# Antibody substitutions against a Herbaspirillum DUF86 protein

The target was a DUF86 domain-containing protein from Herbaspirillum.

Target sequence: MLNSHAQDIASRYMLIVTRLAEMAGANLIVGDLVRAATRNCLVAMHAAGAECAEIRRWVGGLIGEHISSSAIPNARAMDTWVNARNHMEFLLFIEEHDELAGRAGFNAQRAKTFH

Starting antibody Fv, numbered sequentially along each chain: VH: EVKLEESGGGLVQPGGSMKLSCAASGFYFSYSSMDWVRQSPEKGLEWVAEIESSSFDYAIHYAESVKGRFTVSRDDSKSSVYLQMNSLRAEDTGIYYCSGDSSDYWGQGTLVTVSA VL: QVVLTQSPGIMSASPGEKVTITCSASSSVYFLYWFQQKPGTSPKLWIYSNEFLASGVPARFRGSGSGTSYSLTISRMEAEDAATYYCQQSVYSPKTFGGGTKLEIK

This is the structural model for those sequences.
Amino acid sequence: MLNSHAQDIASRYMLIVTRLAEMAGANLIVGDLVRAATRNCLVAMHAAGAECAEIRRWVGGLIGEHISSSAIPNARAMDTWVNARNHMEFLLFIEEHDELAGRAGFNAQRAKTFH
Amino acid sequence: EVKLEESGGGLVQPGGSMKLSCAASGFYFSYSSMDWVRQSPEKGLEWVAEIESSSFDYAIHYAESVKGRFTVSRDDSKSSVYLQMNSLRAEDTGIYYCSGDSSDYWGQGTLVTVSA
Amino acid sequence: QVVLTQSPGIMSASPGEKVTITCSASSSVYFLYWFQQKPGTSPKLWIYSNEFLASGVPARFRGSGSGTSYSLTISRMEAEDAATYYCQQSVYSPKTFGGGTKLEIK
Repeated sequence: MLNSHAQDIASRYMLIVTRLAEMAGANLIVGDLVRAATRNCLVAMHAAGAECAEIRRWVGGLIGEHISSSAIPNARAMDTWVNARNHMEFLLFIEEHDELAGRAGFNAQRAKTFH
Repeated sequence: EVKLEESGGGLVQPGGSMKLSCAASGFYFSYSSMDWVRQSPEKGLEWVAEIESSSFDYAIHYAESVKGRFTVSRDDSKSSVYLQMNSLRAEDTGIYYCSGDSSDYWGQGTLVTVSA
Repeated sequence: QVVLTQSPGIMSASPGEKVTITCSASSSVYFLYWFQQKPGTSPKLWIYSNEFLASGVPARFRGSGSGTSYSLTISRMEAEDAATYYCQQSVYSPKTFGGGTKLEIK
């Protein structure tokens, strides 16, 4: 069960991606921001004690529910949500592989981001 | 250790064509966006093009000055990005850099000279 | 397109002086980046997302600003800081750089 601190981090991430999707819908370039926000979310949730499987289920579920139930106004905004989910899955796969091999996980130097 | 290495520059006449390559190693290339940036004394640093990762459906953006003449592409199996330049003009002269992962990594650059 | 205007174009500073370089945007940008370039080398990311130092950048550097007004500050100039500094925005297409500020040591 995902703890409440990690749930709060995930909720803030969802607000950030909502803003990035709005920017993409207005033809701004957001790819680097989506990658940074996603990495920072996963690093913070992991530091709060969430395991990769819990993060995948919780954040992936939130994104999936948003995509399914929300009126996303255009293709670029929709792509932003799909890209965020795809990048999250990539980062979690790499982290799980590194943990099984005994290597250090998420790069903390790249955790700093916008708000 | 991250490395980006551009190649393929040289001298070319106006109207000619040239293809630049950038070979990458030491980071997760397949999941990073890649940019081409050029530099000249007259214009300083000038962004040329971006190609996104597979996670972003390889979305491409170009500077207006190169649209229709330049084509960016990537080959994730070779960790390489390319810039096909056609209908070259004197104004395209400069050092061409590839950069990756939110401009964290830059290659050494390759010189392109467009002169009669 | 978003035009980034750097000021000054060229400046000199003695060792130990405080240095401030500015970058003004023609419209509000979300995040501003700074690059350092020395002759014969490629640009290096120096400050990202307005204020965060890239890996290996000395603590004497600071980035600040929001909206249309940004600055890079060196609290005490050192000889190795002599370089050209460029600002960049990357969320509006086309991505744009400032014209550069050449910082020389006296």

Everything said here about structure and binding came from computational prediction, not measurement.

1. The first variant changed heavy-chain Tyr28 to Val, and the verdict was a large predicted loss. In the starting design, our incumbent, this CDR-H1 tyrosine lay against target Phe90 and Ile94. Valine is also hydrophobic, but it may have been too short to cover that patch. The variant could not be placed reliably on the target, so we kept tyrosine.

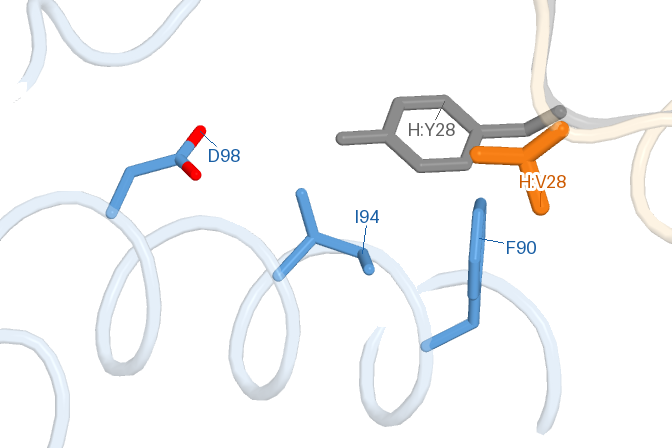
Heavy-chain Tyr28 to Val is overlaid on the incumbent's pose near target Phe90, Ile94 and Asp98, with the old side chain gray, the new one orange and target residues blue. Only one of the repeated predictions is pictured each time, with dashes for its possible hydrogen bonds; a bond that most other predictions lack is treated as absent in the text.

2. So here was the deal with light-chain Ser49 to Met: it was predicted to bind far better. The CDR-L2 serine had made no consistent contact, whereas methionine reached target Leu33, a natural partner for a flexible, nonpolar side chain. The pose shifted too. Light-chain Phe31 gained target Leu20 and lost Phe114, and the backbone of heavy-chain Ser55 gained a hydrogen bond to target Asn83, while some other packing was lost. The benefit probably reflected both the new contact and this resettling, and the variant became the incumbent.

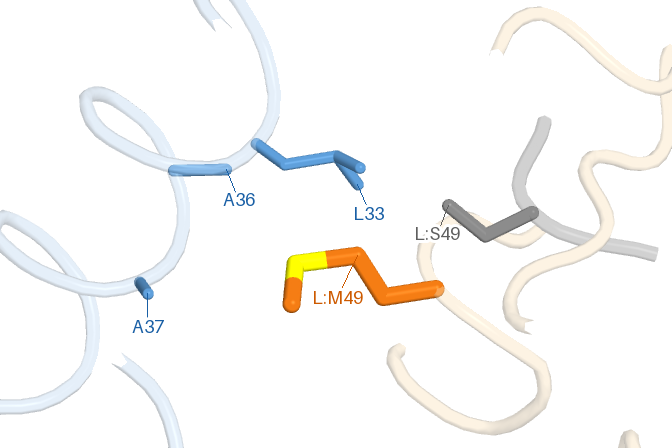
Light-chain Ser49 to Met is shown with target Leu33, Ala36 and Ala37.

3. After heavy-chain Gly26 to Tyr and light-chain Lys95 to Met, the binder showed a large loss in predicted affinity. Gly26 had made no lasting contact, while Lys95, in CDR-L3, had rested against target Ile29. No trustworthy pose emerged. Losing glycine's flexibility or lysine's charge could have mattered, but we could not separate the two, and neither substitution was kept.

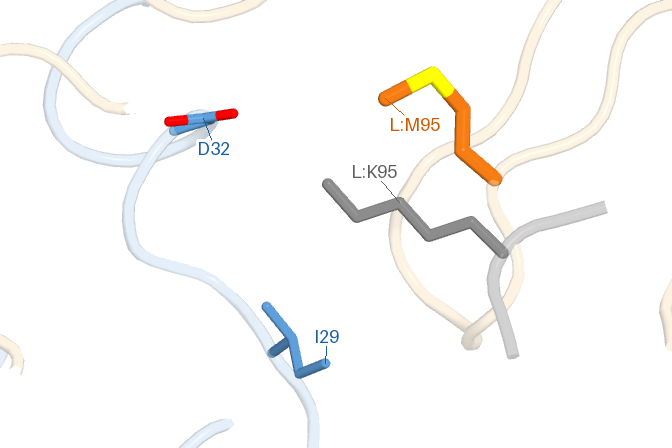
Light-chain Lys95 to Met is shown with target Ile29 and Asp32.

4. Computed affinity following light-chain Val91 to Leu turned out lower. This CDR-L3 valine touched target Met23 and made a backbone-to-backbone hydrogen bond with target Ile29. Leucine preserved both and also reached target Leu28, but light-chain Tyr30 lost its own contact there. Heavy-chain Asp57 also came close to the like-charged target Asp79. The larger side chain seemed to displace a neighbor rather than fill a gap, so valine stayed.

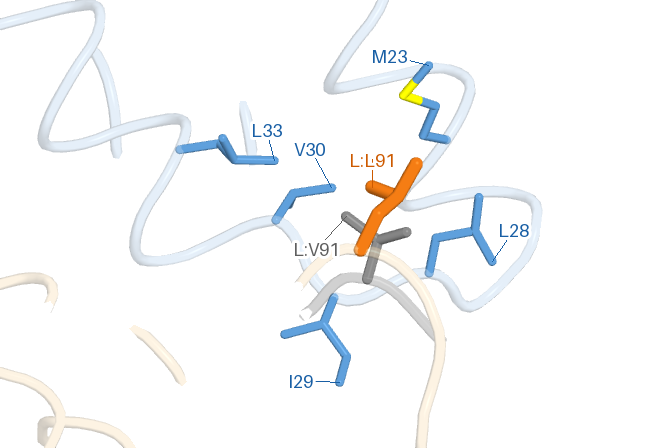
Light-chain Val91 to Leu is shown with target Met23, Leu28, Ile29, Val30 and Leu33.

5. Next came heavy-chain Ser55 to Tyr with heavy-chain Tyr105 to Glu, and the verdict was a large predicted loss. Position 55, in CDR-H2, kept its backbone hydrogen bond to target Asn83, and position 105, in CDR-H3, had no stable contact before or after. The pose moved, and heavy-chain Asp101 even gained a salt bridge to target Arg35. These contacts did not explain the loss, and the incumbent stood.

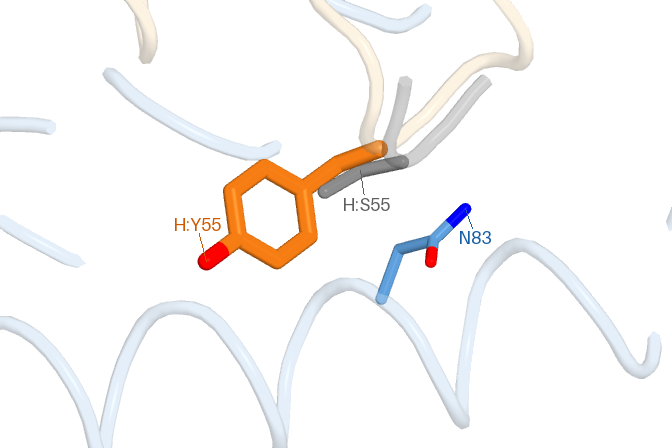
Heavy-chain Ser55 to Tyr is shown with target Asn83.

6. The variant with heavy-chain Asp101 to Pro and heavy-chain Tyr105 to Lys was predicted to bind worse. Neither CDR-H3 position held the target steadily in either form, but heavy-chain Ser102 lost its hydrogen bond to target Asp32. Proline restricts the backbone, and Tyr105 may have supported the loop, so either substitution could have acted indirectly. Both were dropped.

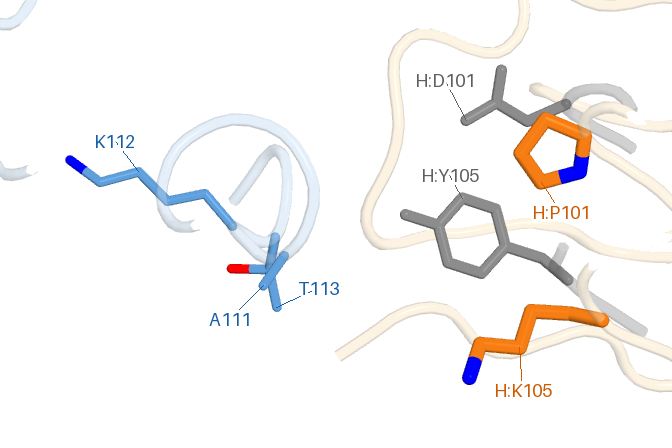
Heavy-chain Tyr105 to Lys and Asp101 to Pro are shown with target Ala111, Lys112 and Thr113.

7. After heavy-chain Tyr31 to Arg and heavy-chain Ser53 to Thr, the binder showed a gain in modelled affinity. In CDR-H1, arginine lay against target Phe90 as tyrosine had, a pairing that suits its long, flat-tipped, cationic side chain. In CDR-H2, threonine only grazed target Arg35, as serine had. The unchanged contacts offered no clear explanation, and neither substitution could be credited alone. Both entered the incumbent.

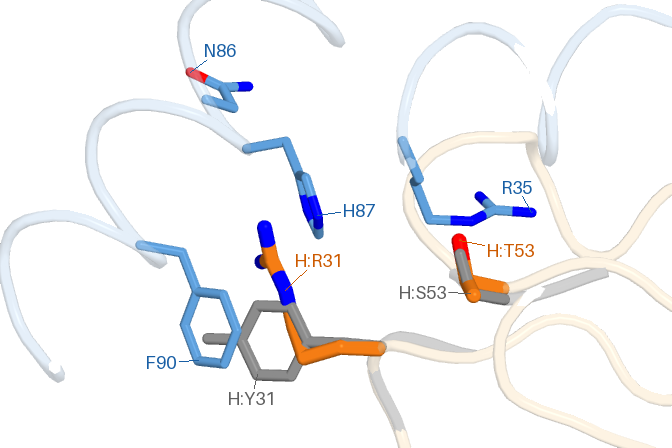
Heavy-chain Tyr31 to Arg and Ser53 to Thr are shown with target Arg35, Asn86, His87 and Phe90.

8. Predicted affinity following heavy-chain Ser102 to Asn turned out higher. The CDR-H3 serine had sat against target Asp32 and hydrogen-bonded to that residue's backbone. Asparagine kept the packing, but the hydrogen bond now came from its own backbone. A slightly larger, neutral polar residue may have fitted better beside the aspartate. This variant became the incumbent.

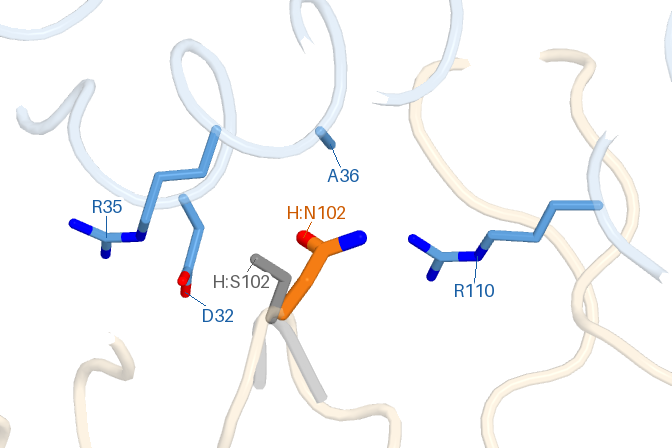
Heavy-chain Ser102 to Asn is shown with target Asp32, Arg35, Ala36 and Arg110.

9. For heavy-chain Ser33 to Trp, the verdict was a large predicted loss. This small CDR-H1 residue had hydrogen-bonded to both Asp32 and Arg35 of the target. With tryptophan there was no dependable pose, plausibly because the bulky ring could not fit against those charged residues. We kept serine.

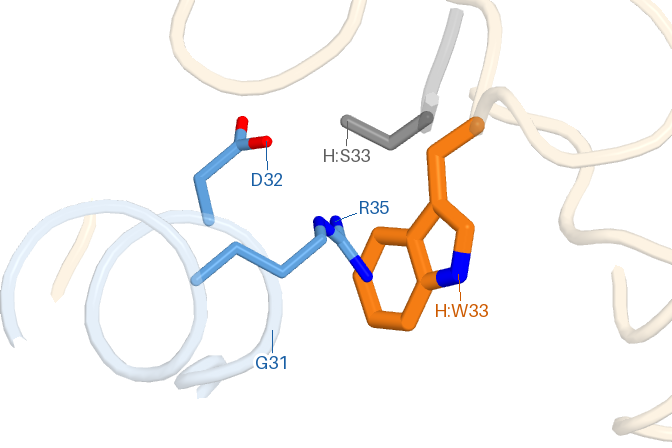
Heavy-chain Ser33 to Trp is overlaid on the incumbent's pose near target Gly31, Asp32 and Arg35.

10. Then came light-chain Tyr48 to Asp, which was predicted to bind worse. This framework tyrosine had covered target Ala36 and Asn40 and hydrogen-bonded to Asn40. Aspartate kept a hydrogen bond there and added a salt bridge to target Arg110, but gave up the packing. Although light-chain Met49 picked up target Ala36 and Ala37, heavy-chain Ser55 lost its hydrogen bonds to target Asn83. The new contacts apparently did not repay those losses, so tyrosine remained.

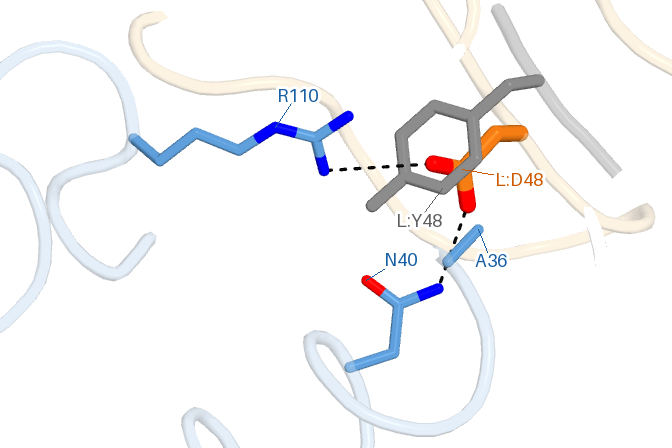
Light-chain Tyr48 to Asp is shown with target Ala36, Asn40 and Arg110.

11. After heavy-chain Phe56 to Ser and light-chain Tyr48 to Phe, predicted affinity fell far below the incumbent's. Phe56, in CDR-H2, had pressed against target Gly31 and Asn83, and serine removed that ring. Phenylalanine at position 48 lacked the hydroxyl for bonding to target Asn40. With no reliable pose and two simultaneous substitutions, we could not apportion the damage, and neither was retained.

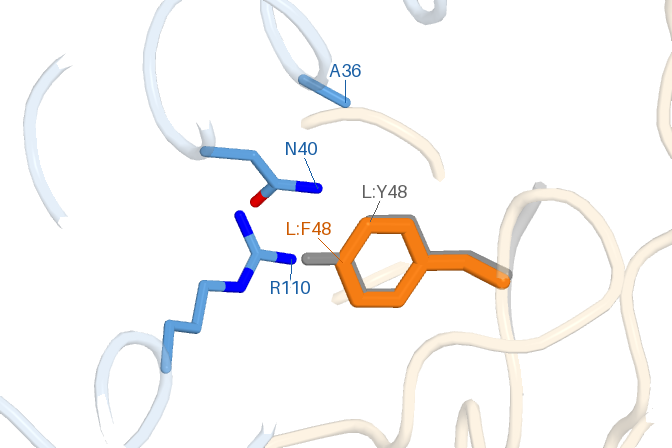
Light-chain Tyr48 to Phe is overlaid on the incumbent's pose near target Ala36, Asn40 and Arg110.

12. Computed affinity following heavy-chain Glu52 to Tyr turned out much lower. The CDR-H2 glutamate had formed a salt bridge with target Arg35. Tyrosine removed the charge and added bulk, either of which could explain why no convincing pose was found. Glutamate stayed.

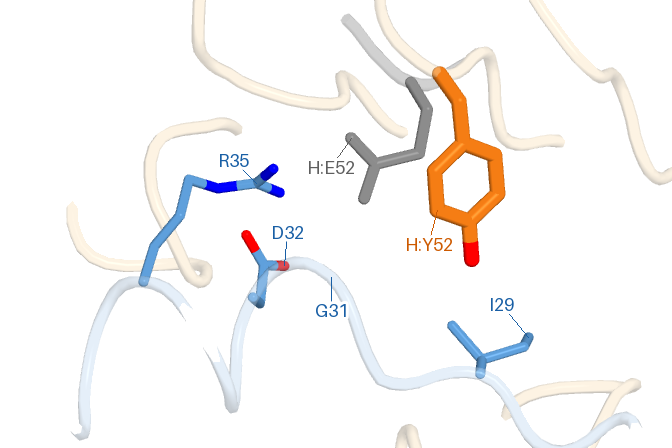
Heavy-chain Glu52 to Tyr is overlaid on the incumbent's pose near target Ile29, Gly31, Asp32 and Arg35.

13. For heavy-chain Ser33 to Phe with heavy-chain Phe56 to Leu, the verdict was a large predicted loss. A ring again replaced the serine that bonded to target Asp32 and Arg35, while leucine replaced the flat surface against target Gly31 and Asn83. The pose was uncertain. Crowding at position 33 would agree with the tryptophan result, but leucine may have contributed. The incumbent was unchanged.

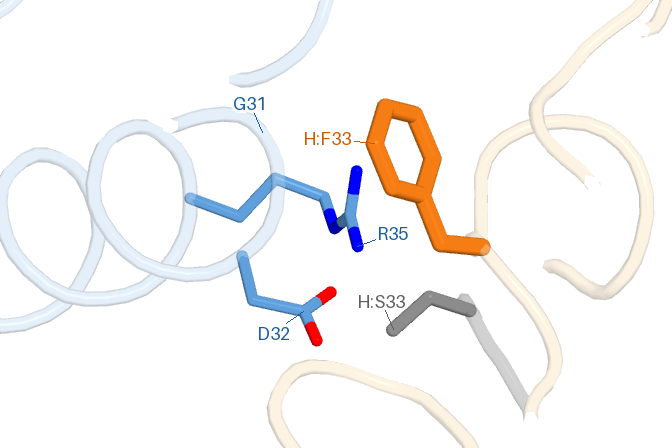
Heavy-chain Ser33 to Phe is shown with target Gly31, Asp32 and Arg35.

14. And here was the deal with light-chain Tyr92 to Phe: it was predicted to bind about the same. Both rings at this CDR-L3 position lay against target Leu28, which light-chain Val91 now touched as well. The hydroxyl therefore seemed dispensable at this hydrophobic contact. Without a gain, we kept tyrosine.

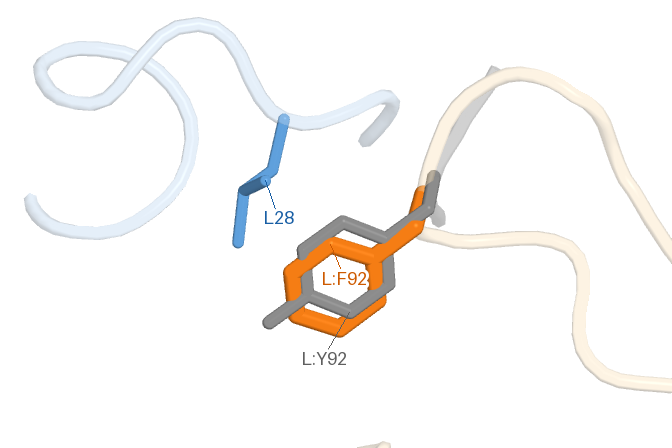
Light-chain Tyr92 to Phe is shown with target Leu28.

15. After heavy-chain Ser33 to Gly and heavy-chain Ser55 to Trp, predicted affinity was about level with the incumbent's. Glycine lost the hydrogen bonds to target Asp32 and Arg35 and only brushed them. Tryptophan kept the backbone bond to target Asn83, lost the side-chain bond, and added packing against target Asn86 and Phe90. Heavy-chain Glu50 also no longer sat close to the like-charged target Asp32. Gains and losses may have cancelled, but the result suggested that position 33 needed smallness more than hydrogen bonds, and that position 55 could accept bulk. Neither substitution was carried forward.

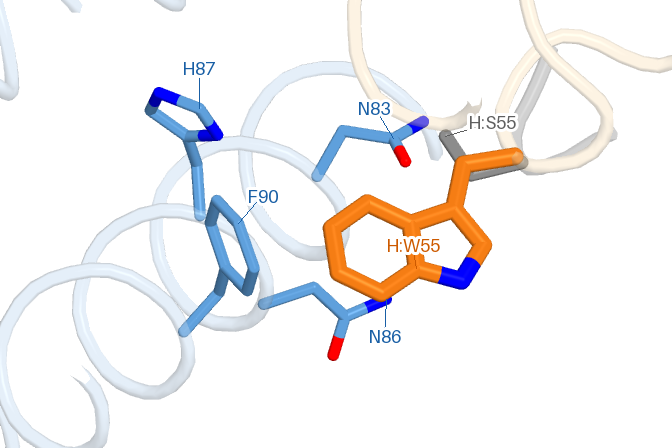
Heavy-chain Ser55 to Trp is shown with target Asn83, Asn86, His87 and Phe90.

The best design overall was thus variant 8, combining light-chain Ser49 to Met with heavy-chain Tyr31 to Arg, Ser53 to Thr and Ser102 to Asn. It had a confidently modelled interface and was predicted to bind far better than the starting design.

Final sequence: VH: EVKLEESGGGLVQPGGSMKLSCAASGFYFSRSSMDWVRQSPEKGLEWVAEIETSSFDYAIHYAESVKGRFTVSRDDSKSSVYLQMNSLRAEDTGIYYCSGDNSDYWGQGTLVTVSA VL: QVVLTQSPGIMSASPGEKVTITCSASSSVYFLYWFQQKPGTSPKLWIYMNEFLASGVPARFRGSGSGTSYSLTISRMEAEDAATYYCQQSVYSPKTFGGGTKLEIK

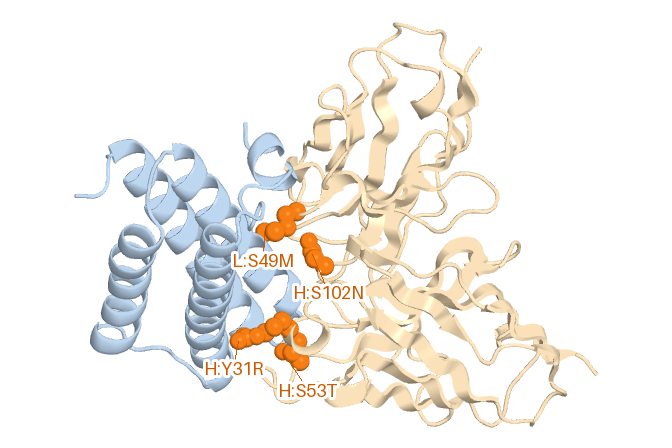
The whole final complex is shown with the target pale blue, the binder pale orange and side chains that differ from the start as orange spheres.

So what did this target want? Across its Leu20, Met23, Leu28, Ile29 and Leu33, the predictions favored well-fitted hydrophobic side chains from the light chain: methionine at 49, valine at 91 and an aromatic ring at 92, alongside the untested Tyr30 and Phe31. They also favored light-chain Tyr48 against target Ala36 and Asn40, and heavy-chain Tyr28 against target Phe90 and Ile94. Around target Asp32 and Arg35, they favored a heavy chain with a small residue at 33, glutamate at 52 and asparagine at 102. Heavy-chain Arg31 and Thr53 were supported only as a pair, and the case for keeping heavy-chain Phe56, heavy-chain Tyr105 and light-chain Lys95 rested on double substitutions.

The predictions argued against rings at heavy-chain 33, shrinking heavy-chain Tyr28, enlarging light-chain Val91, giving up the salt bridge to target Arg35, and trading the packing of light-chain Tyr48 for a new charge pair.